Changing a minibinder for a PIN domain nuclease

The binder covered a mostly helical surface on a PIN domain nuclease from Thermoprotei, where leucine and isoleucine side chains lay among charged ones. All structures and effects on binding described here were computed, and none was measured.

Target sequence: MQKKRFVIDTNVFIAAFKSGYTTTTILLLKLLLDPEVELIVDDVLLKEYEKWFKTLSSRTPKIREQVELLYSLIKTKAKIETPDNDDINRVRPYLPETEIADIYHAATCLKTNSILITNDKDFQELRKTKIVEIWTISEAVKKLLKI

Starting binder, 70 residues: MSRREELEREYRELVRQVRRAAPNSSFPEILRRFFELFDKYADSDEEIMEALVDLAFDFLRIIRELARRR

A model of the two together, with the target as the first chain:
């Protein structure tokens, strides 16, 4: 059975730690721990994760440790990919022109045939095209967890 | 015995086995063993989900420890 590839938007990590929301945290852990999951990151996304890590590490000692452990797991599990200009040009018309990072992440998904997990509403037009498979957090929970 | 107590007992046994086997096991193999436990208990029960999160981070601490010793 072919492994599934995911690109996890930074807002998923933010949601997992915002208020102790355990369902989103469970989803994130399943994606990072499941050996049948391939985690794909582009270099822009990795830098966004590093910024998120630095920001959250100042909150409490418990959150700092959890973020450090997760970031270490991400670095171990992730396959770094760079989207091609053709992929970028194909997704760009369906995303806000100013959202350079979103365009890059979507193009990475197109290149790698990965599912994008995000709650960002900017992806609604792209999602309608079906060029890139996009799941909200709620949809990912429904599809991947027995909940 | 409650489901949470069962989970925690299975986890303690898993950790014992992982520590014994670690010099000869790959990290993907070690992670797969924890994932199997995680997936077995993952459901909508809030108490179980909270336990799984706590255990997952505990397991990641153990992985970090084992990685440093290699």
């Amino acid at each position: 059975m072919q492994k599934k590839r995911f690109v996890i938007d930074t807002n998923v990590f933010i949601a997992a730690f915002k208020s102790g929301y355990t369902t989103t945290t469970i989803l994130l852990l399943k994606l990072l721990l499941d050996p049948e999951v391939e985690l794909i990151v582009d270099d822009v996304l990795l830098k966004e994760y590093e910024k998120w890590f630095k920001t959250l590490s100042s909150r409490t000692p418990k959150i700092r440790e959890q973020v450090e452990l997760l970031y270490s797991l991400i670095k171990t599990k992730a396959k770094i990919e760079t989207p091609d200009n053709d992929d970028i040009n194909r997704v760009r018309p369906y995303l806000p022109e100013t959202e350079i990072a979103d365009i890059y992440h979507a193009a990475t998904c197109l290149k790698t045939n990965s599912i994008l997990i995000t709650n960002d509403k900017d992806f609604q037009e792209l999602r309608k095209t079906k060029i890139v498979e996009i799941w909200t957090i709620s949809e990912a929970v429904k599809k991947l967890l027995k909940i | 015995m409650s489901r949470r107590e069962e989970l925690e007992r299975e986890y303690r046994e898993l950790v014992r086995q992982v520590r014994r086997a670690a010099p000869n096991s790959s990290f993907p193999e070690i992670l797969r063993r924890f994932f199997e436990l995680f997936d077995k208990y993952a459901d909508s029960d809030e108490e179980i989900m909270e336990a799984l999160v706590d255990l997952a981070f505990d397991f990641l601490r153990i992985i970090r420890e084992l990685a440093r010793r290699r």

In the starting model, the binder's second helix lay against target Ile26, Leu29, Lys30, Leu33 and a loop carrying Asp34 and Pro35. Its third helix ran from target Thr25 across to Glu65, Leu69 and Leu73. Each variant was made from, and compared with, the working design, meaning the best binder up to that point. Changes always refer to binder residues.

Predicted binding after Arg32Phe/Phe38Trp/Asp43Asn was far worse than that of the working design. In the second helix, Phe32 still touched target Pro35 but could not replace the arginine's salt bridge to target Glu36. The bulkier Trp38 kept target Ile26, Leu29 and Leu33 but lost Lys30, as did binder Asp39. Loop position 43 only grazed the target either way.

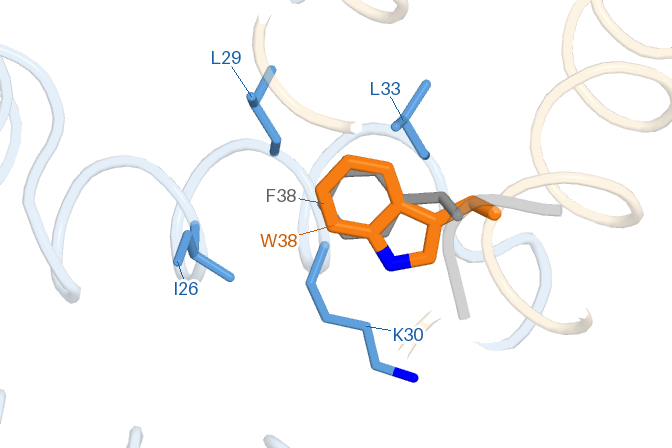
Phe38Trp beside target Ile26, Leu29, Lys30 and Leu33, with the old side chain gray, the new one orange and target residues blue. Only one of the repeated predictions is pictured each time, with dashes for its possible hydrogen bonds; the text follows the consensus of the predictions, so the two can differ.

Glu36Arg/Lys40Arg/Asp43Ser was evaluated next, and the prediction was strongly unfavorable. Binder positions 36 and 40, in the second helix, had no stable target contact before or after, and position 43 still only brushed target Ile147. The binder became more positive, but the contacts did not explain the loss.

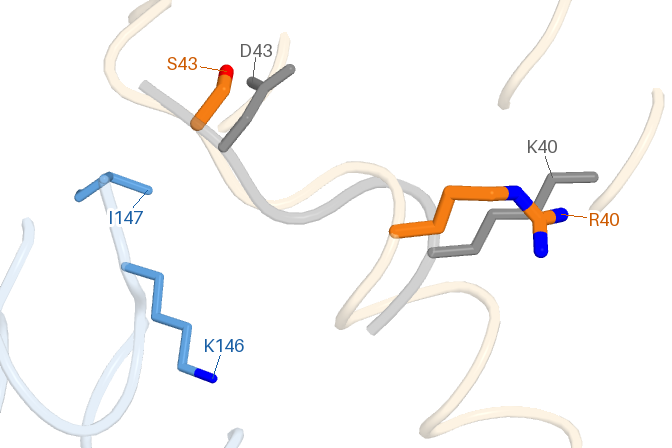
Asp43Ser and Lys40Arg, with target Lys146 and Ile147.

For Arg32Tyr, the predicted outcome was a large loss of affinity. Tyrosine rested on target Pro35 as arginine had, but the salt bridge to target Glu36 disappeared. This suggested that a flexible, positive side chain suited this acidic edge better than an aromatic ring.

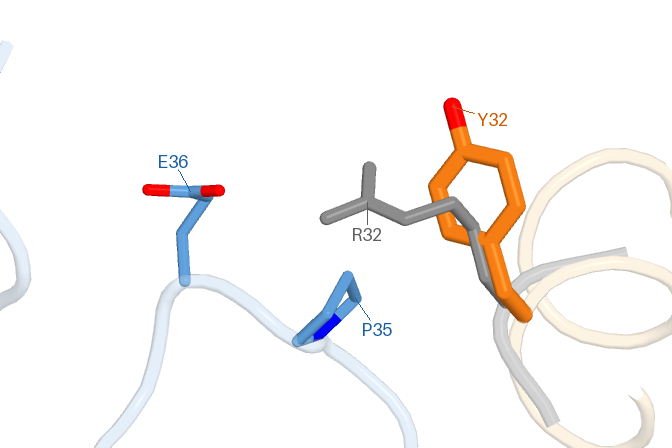
Arg32Tyr beside target Pro35 and Glu36.

With Arg32Pro, the binder was expected to hold the target more loosely. Proline also gave up the salt bridge and scarcely reached target Pro35. Although proline tends to disturb helices, the penalty was smaller than for tyrosine, a difference the contacts left unexplained.

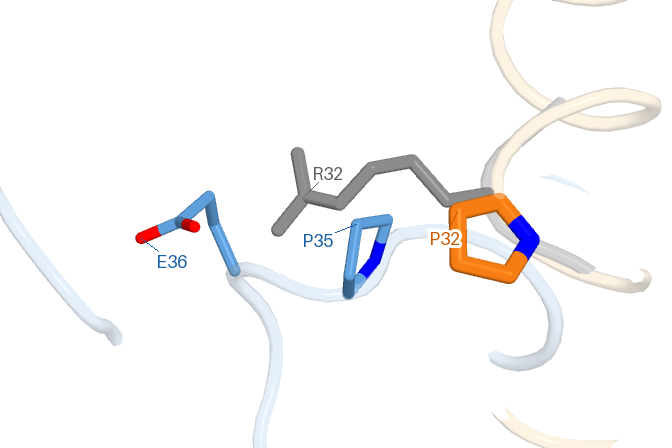
Arg32Pro beside target Pro35 and Glu36.

Met49Glu/Leu60Met/Arg61Gly, all in the third helix, likely meant worse binding, according to the model. Met60 added target Leu70 to its contacts with Leu69 and Leu73, but Gly61 lost the salt bridge to target Glu65, and Glu49 set a charge against the nonpolar target Ile26. Either could have outweighed the added packing.

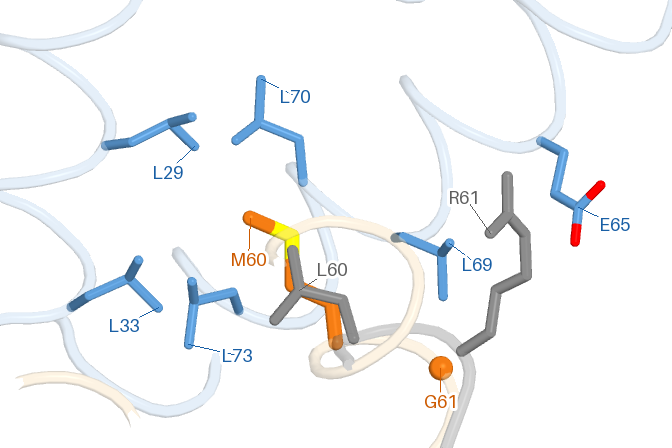
Leu60Met and Arg61Gly, with target Leu33, Glu65, Leu69, Leu70 and Leu73.

Swapped into the working design, Phe34Thr/Phe35Met/Leu60Gln severely impaired predicted binding. The small Thr34 lost its hold on target Leu33, and Met35 no longer reached target Pro35. Gln60 traded target Leu69 for Leu33, placing a polar amide among leucines. Together these probably weakened the hydrophobic center of the interface.

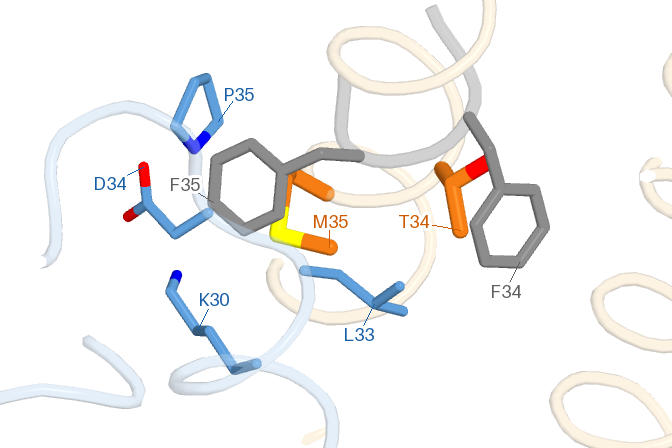
Phe35Met and Phe34Thr, with target Lys30, Leu33, Asp34 and Pro35.

Modelled binding after Phe35Leu/Arg61Val/Arg64Asp fell far below that of the working design. Leu35 kept target Leu33 and Asp34 but lost Lys30 and Pro35. Both third-helix salt bridges to target Glu65 vanished, and Asp64 brought a like charge to that region. Lost coverage and lost charge pairing were both plausible causes.

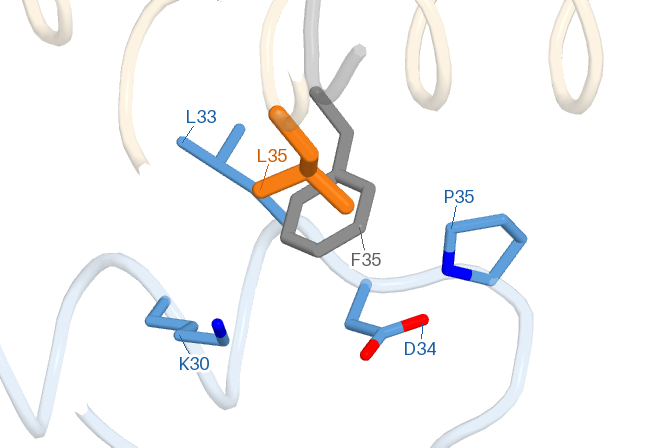
Phe35Leu beside target Lys30, Leu33, Asp34 and Pro35.

When Asp39Glu was assessed, the computed effect on binding was neutral. The longer acid preserved the second helix's salt bridge to target Lys30, so either length seemed to serve. Binder Phe38 lost target Leu33 and binder Arg61 lost its bridge to target Glu65, without evident cost. Asp39 was retained.

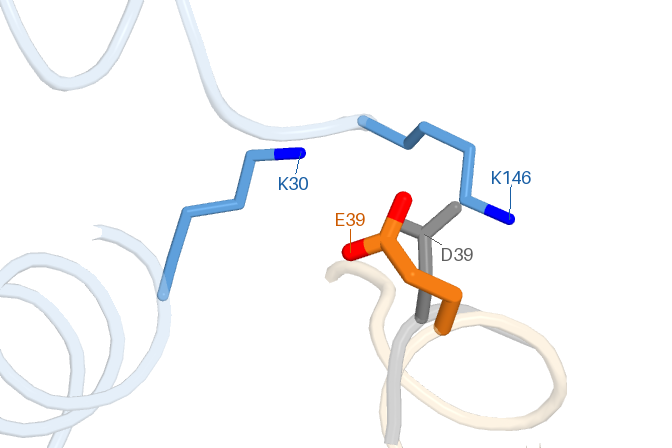
Asp39Glu, with target Lys30 and Lys146.

Leu31Lys/Val53Ser/Phe57Pro gave a steep predicted drop in affinity. The variant could not be placed reliably on the target, so its contacts were unknown. Previously, Leu31 had skimmed target Leu33 and Leu73, Val53 had covered target Thr25, Ile26 and Leu29, and Phe57 had lain on target Gln66 and Leu69. Removing three hydrophobic side chains while putting proline in a helix may have harmed both fold and interface.

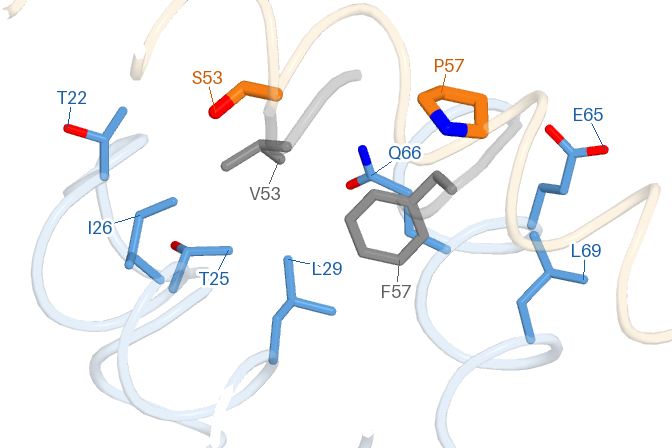
Val53Ser and Phe57Pro laid onto the earlier design's pose, with target Thr25, Ile26, Leu29, Gln66 and Leu69.

Phe35Tyr was predicted to make the binder grip the target more tightly. The ring still lay on target Leu33, Asp34 and Pro35, and the residue now formed hydrogen bonds to target Lys30 and Asp34. Binder Asp39 lost its bridge to Lys30, apparently an affordable trade. Tyrosine's hydroxyl seemed well suited to a spot where nonpolar surface met charged residues, and this variant became the working design.

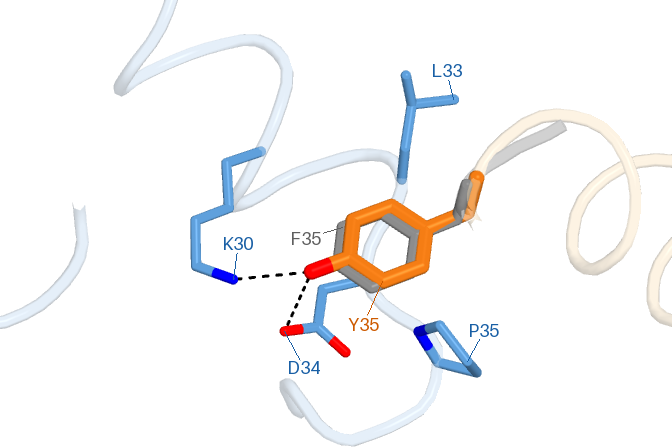
Phe35Tyr beside target Lys30, Leu33, Asp34 and Pro35.

For Phe38Val/Ala56Met/Arg61Lys, the forecast in short was much worse binding. Phe38 had covered target Ile26, Leu29 and Lys30, whereas valine hardly reached Ile26. Met56 added Ile26 to its contact with Leu29, and Lys61 preserved the bridge to target Glu65. Binder Tyr35 shifted its hydrogen bonds to the backbone of target Leu33 and Asp34. The missing ring was the likeliest cause, though it was not isolated here.

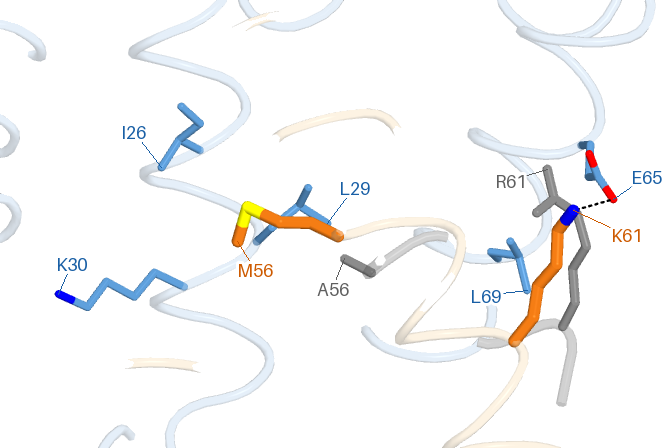
Arg61Lys and Ala56Met, with target Ile26, Leu29, Lys30, Glu65 and Leu69.

Introducing Ala42Leu/Val53Tyr/Phe57His sharply weakened computed binding, and no dependable bound arrangement emerged. Ala42, in a loop, had made no lasting contact. Val53 had fitted against target Tyr21, Thr25, Ile26 and Leu29, where tyrosine may have been too large. Histidine was perhaps too polar to replace Phe57 against target Phe17, Gln66, Leu69 and Leu70.

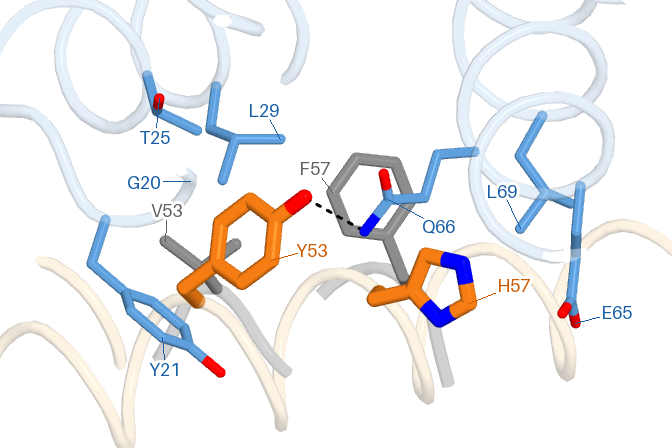
Val53Tyr and Phe57His, with target Tyr21, Thr25, Leu29, Gln66 and Leu69.

Binding after Phe38Leu was predicted to be far poorer than that of the working design. Leucine kept target Ile26 and Lys30 but lost Leu29, as did binder Ala56, and the hydrogen bonds of binder Tyr35 again moved to the target backbone. As a lone change, this indicated that hydrophobicity was not enough at position 38.

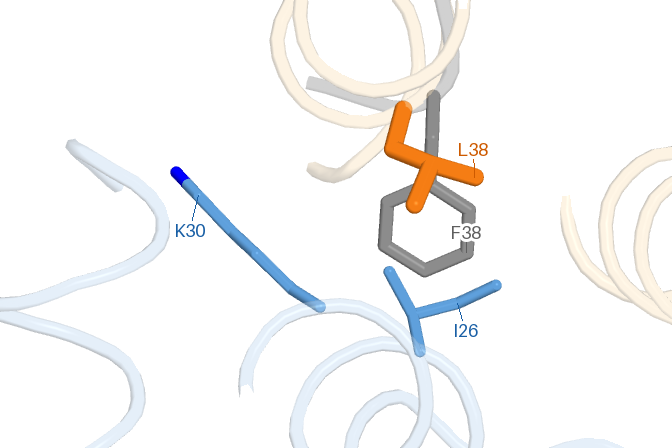
Phe38Leu with target Ile26 and Lys30, the old binder laid onto the new pose.

The evaluation of Phe38Ile returned a strongly unfavorable prediction. Isoleucine made only glancing contact with target Ile26, Leu29, Lys30 and Leu33. Binder Tyr35 lost its hydrogen bond to target Lys30, although binder Asp39 regained its bridge there. With the leucine, valine and tryptophan variants, this pointed to a site matched to phenylalanine's size and flat shape.

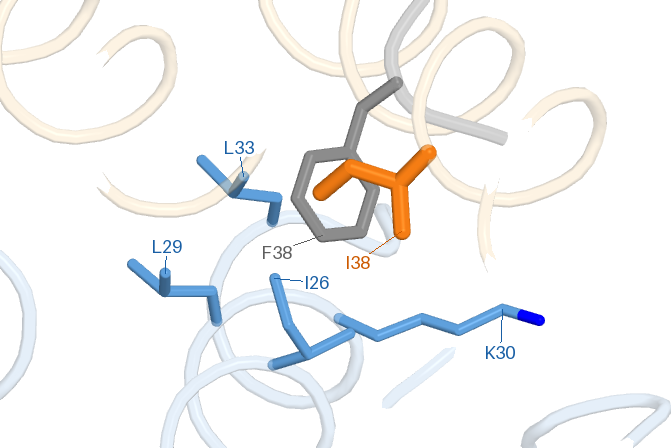
Phe38Ile beside target Ile26, Leu29, Lys30 and Leu33.

The predicted result of Met49Ala/Val53Met/Asp54Val was a loss of affinity. Ala49 still touched target Ile26, with less surface to offer. Met53 kept target Tyr21, Thr25 and Ile26 but lost Leu29, and Val54 gave up the aspartate's faint contact with Tyr21. Poorer packing along this end of the third helix was a reasonable inference.

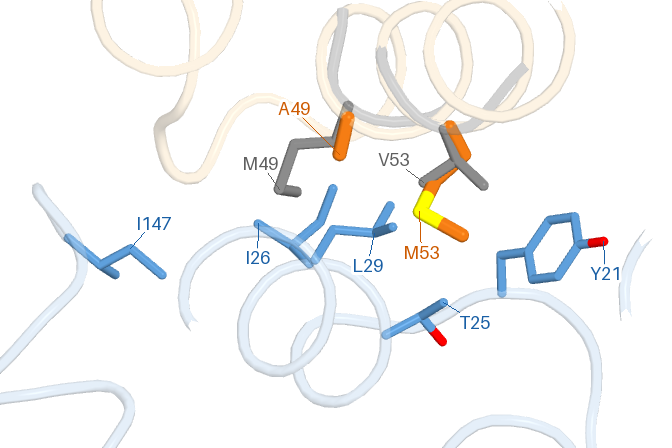
Val53Met and Met49Ala, with target Tyr21, Thr25, Ile26, Leu29 and Ile147.

With Phe34Tyr/Met49Leu/Ala56Ser, the binder was modelled to hold the target more tightly. Tyr34 stayed on target Leu33 and Ser56 on target Leu29, each adding a hydroxyl without a new hydrogen bond to the target. Leu49 reached target Ile147 as well as Ile26, and binder Glu50 met target Thr22. Broader packing may have helped, though no single change could be credited. All three were carried forward.

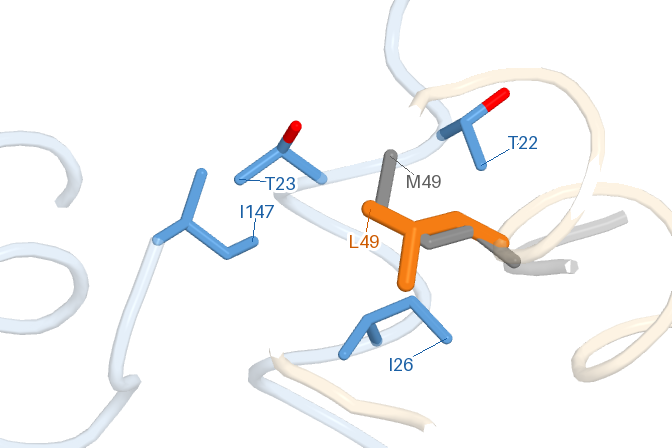
Met49Leu, with target Thr22, Thr23, Ile26 and Ile147.

Ile30Met/Asp43Ser/Leu49Ile came out as likely better binding in the model. Ile49 left target Ile147 and spread over target Tyr21, Thr22, Thr23 and Ile26, suggesting that its branched shape suited this patch. Binder position 30 had no consistent target contact either way, and Ser43 gave up the aspartate's contact with target Lys146, only grazing Thr23 and Ile147. Asp43Ser had also been in a much weaker variant, so its own effect remained unclear. All three entered the working design.

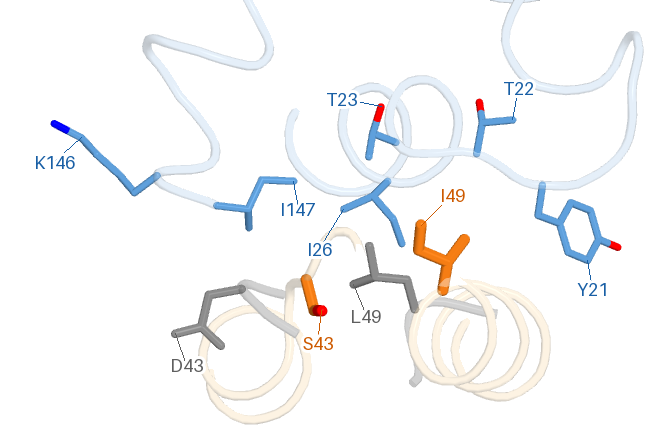
Leu49Ile and Asp43Ser, with target Tyr21, Thr22, Thr23, Ile26, Lys146 and Ile147.

Placed in the working design, Leu52Ile left predicted binding essentially unaltered. Both side chains rested on target Ile26 from the third helix, so this position appeared to accept either branching pattern. Leu52 was retained.

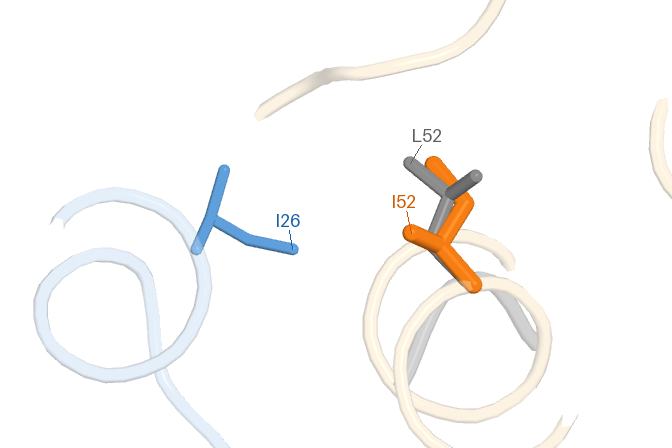
Leu52Ile beside target Ile26.

The best design overall carried Ile30Met/Phe34Tyr/Phe35Tyr/Asp43Ser/Met49Ile/Ala56Ser. Its predicted binding was far better than that of the starting binder, and its interface was modelled with confidence.

Final binder: MSRREELEREYRELVRQVRRAAPNSSFPEMLRRYYELFDKYASSDEEIIEALVDLSFDFLRIIRELARRR

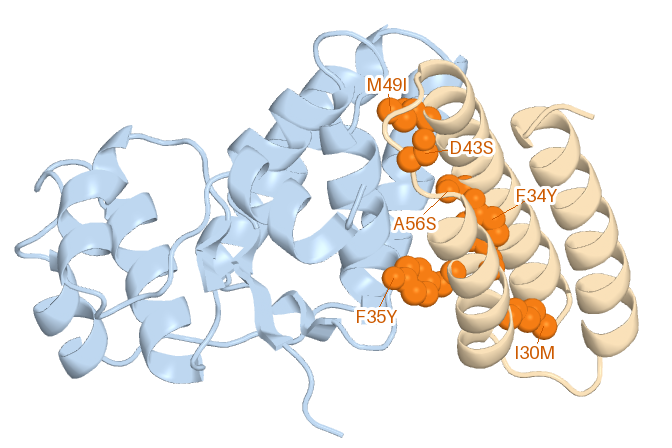
The whole final complex, with the target pale blue, the binder pale orange and side chains that differ from the start as orange spheres.

For this target, the predictions favored aromatic side chains along the binder's second helix. Single changes gave the clearest evidence: phenylalanine at 38 over target Ile26, Leu29, Lys30 and Leu33, and tyrosine at 35 to hydrogen bond with target Lys30 and Asp34. A ring at 34 covered target Leu33. Arginine was preferred at 32, although in the final model it touched target Pro35 without its original salt bridge.

Along the third helix, where evidence came mostly from combined changes, the predictions favored branched hydrophobic residues at 49, 52 and 53 around target Tyr21 to Leu29, and a small residue at 56. They also favored Phe57 and Leu60 against the target surface around Leu69, with positive side chains at 61 and 64 facing target Glu65. They argued against aliphatic replacements for the rings at 35 and 38, aromatics or proline at 32, polar residues or proline at 53, 57 and 60, and removing the positive charges opposite Glu65.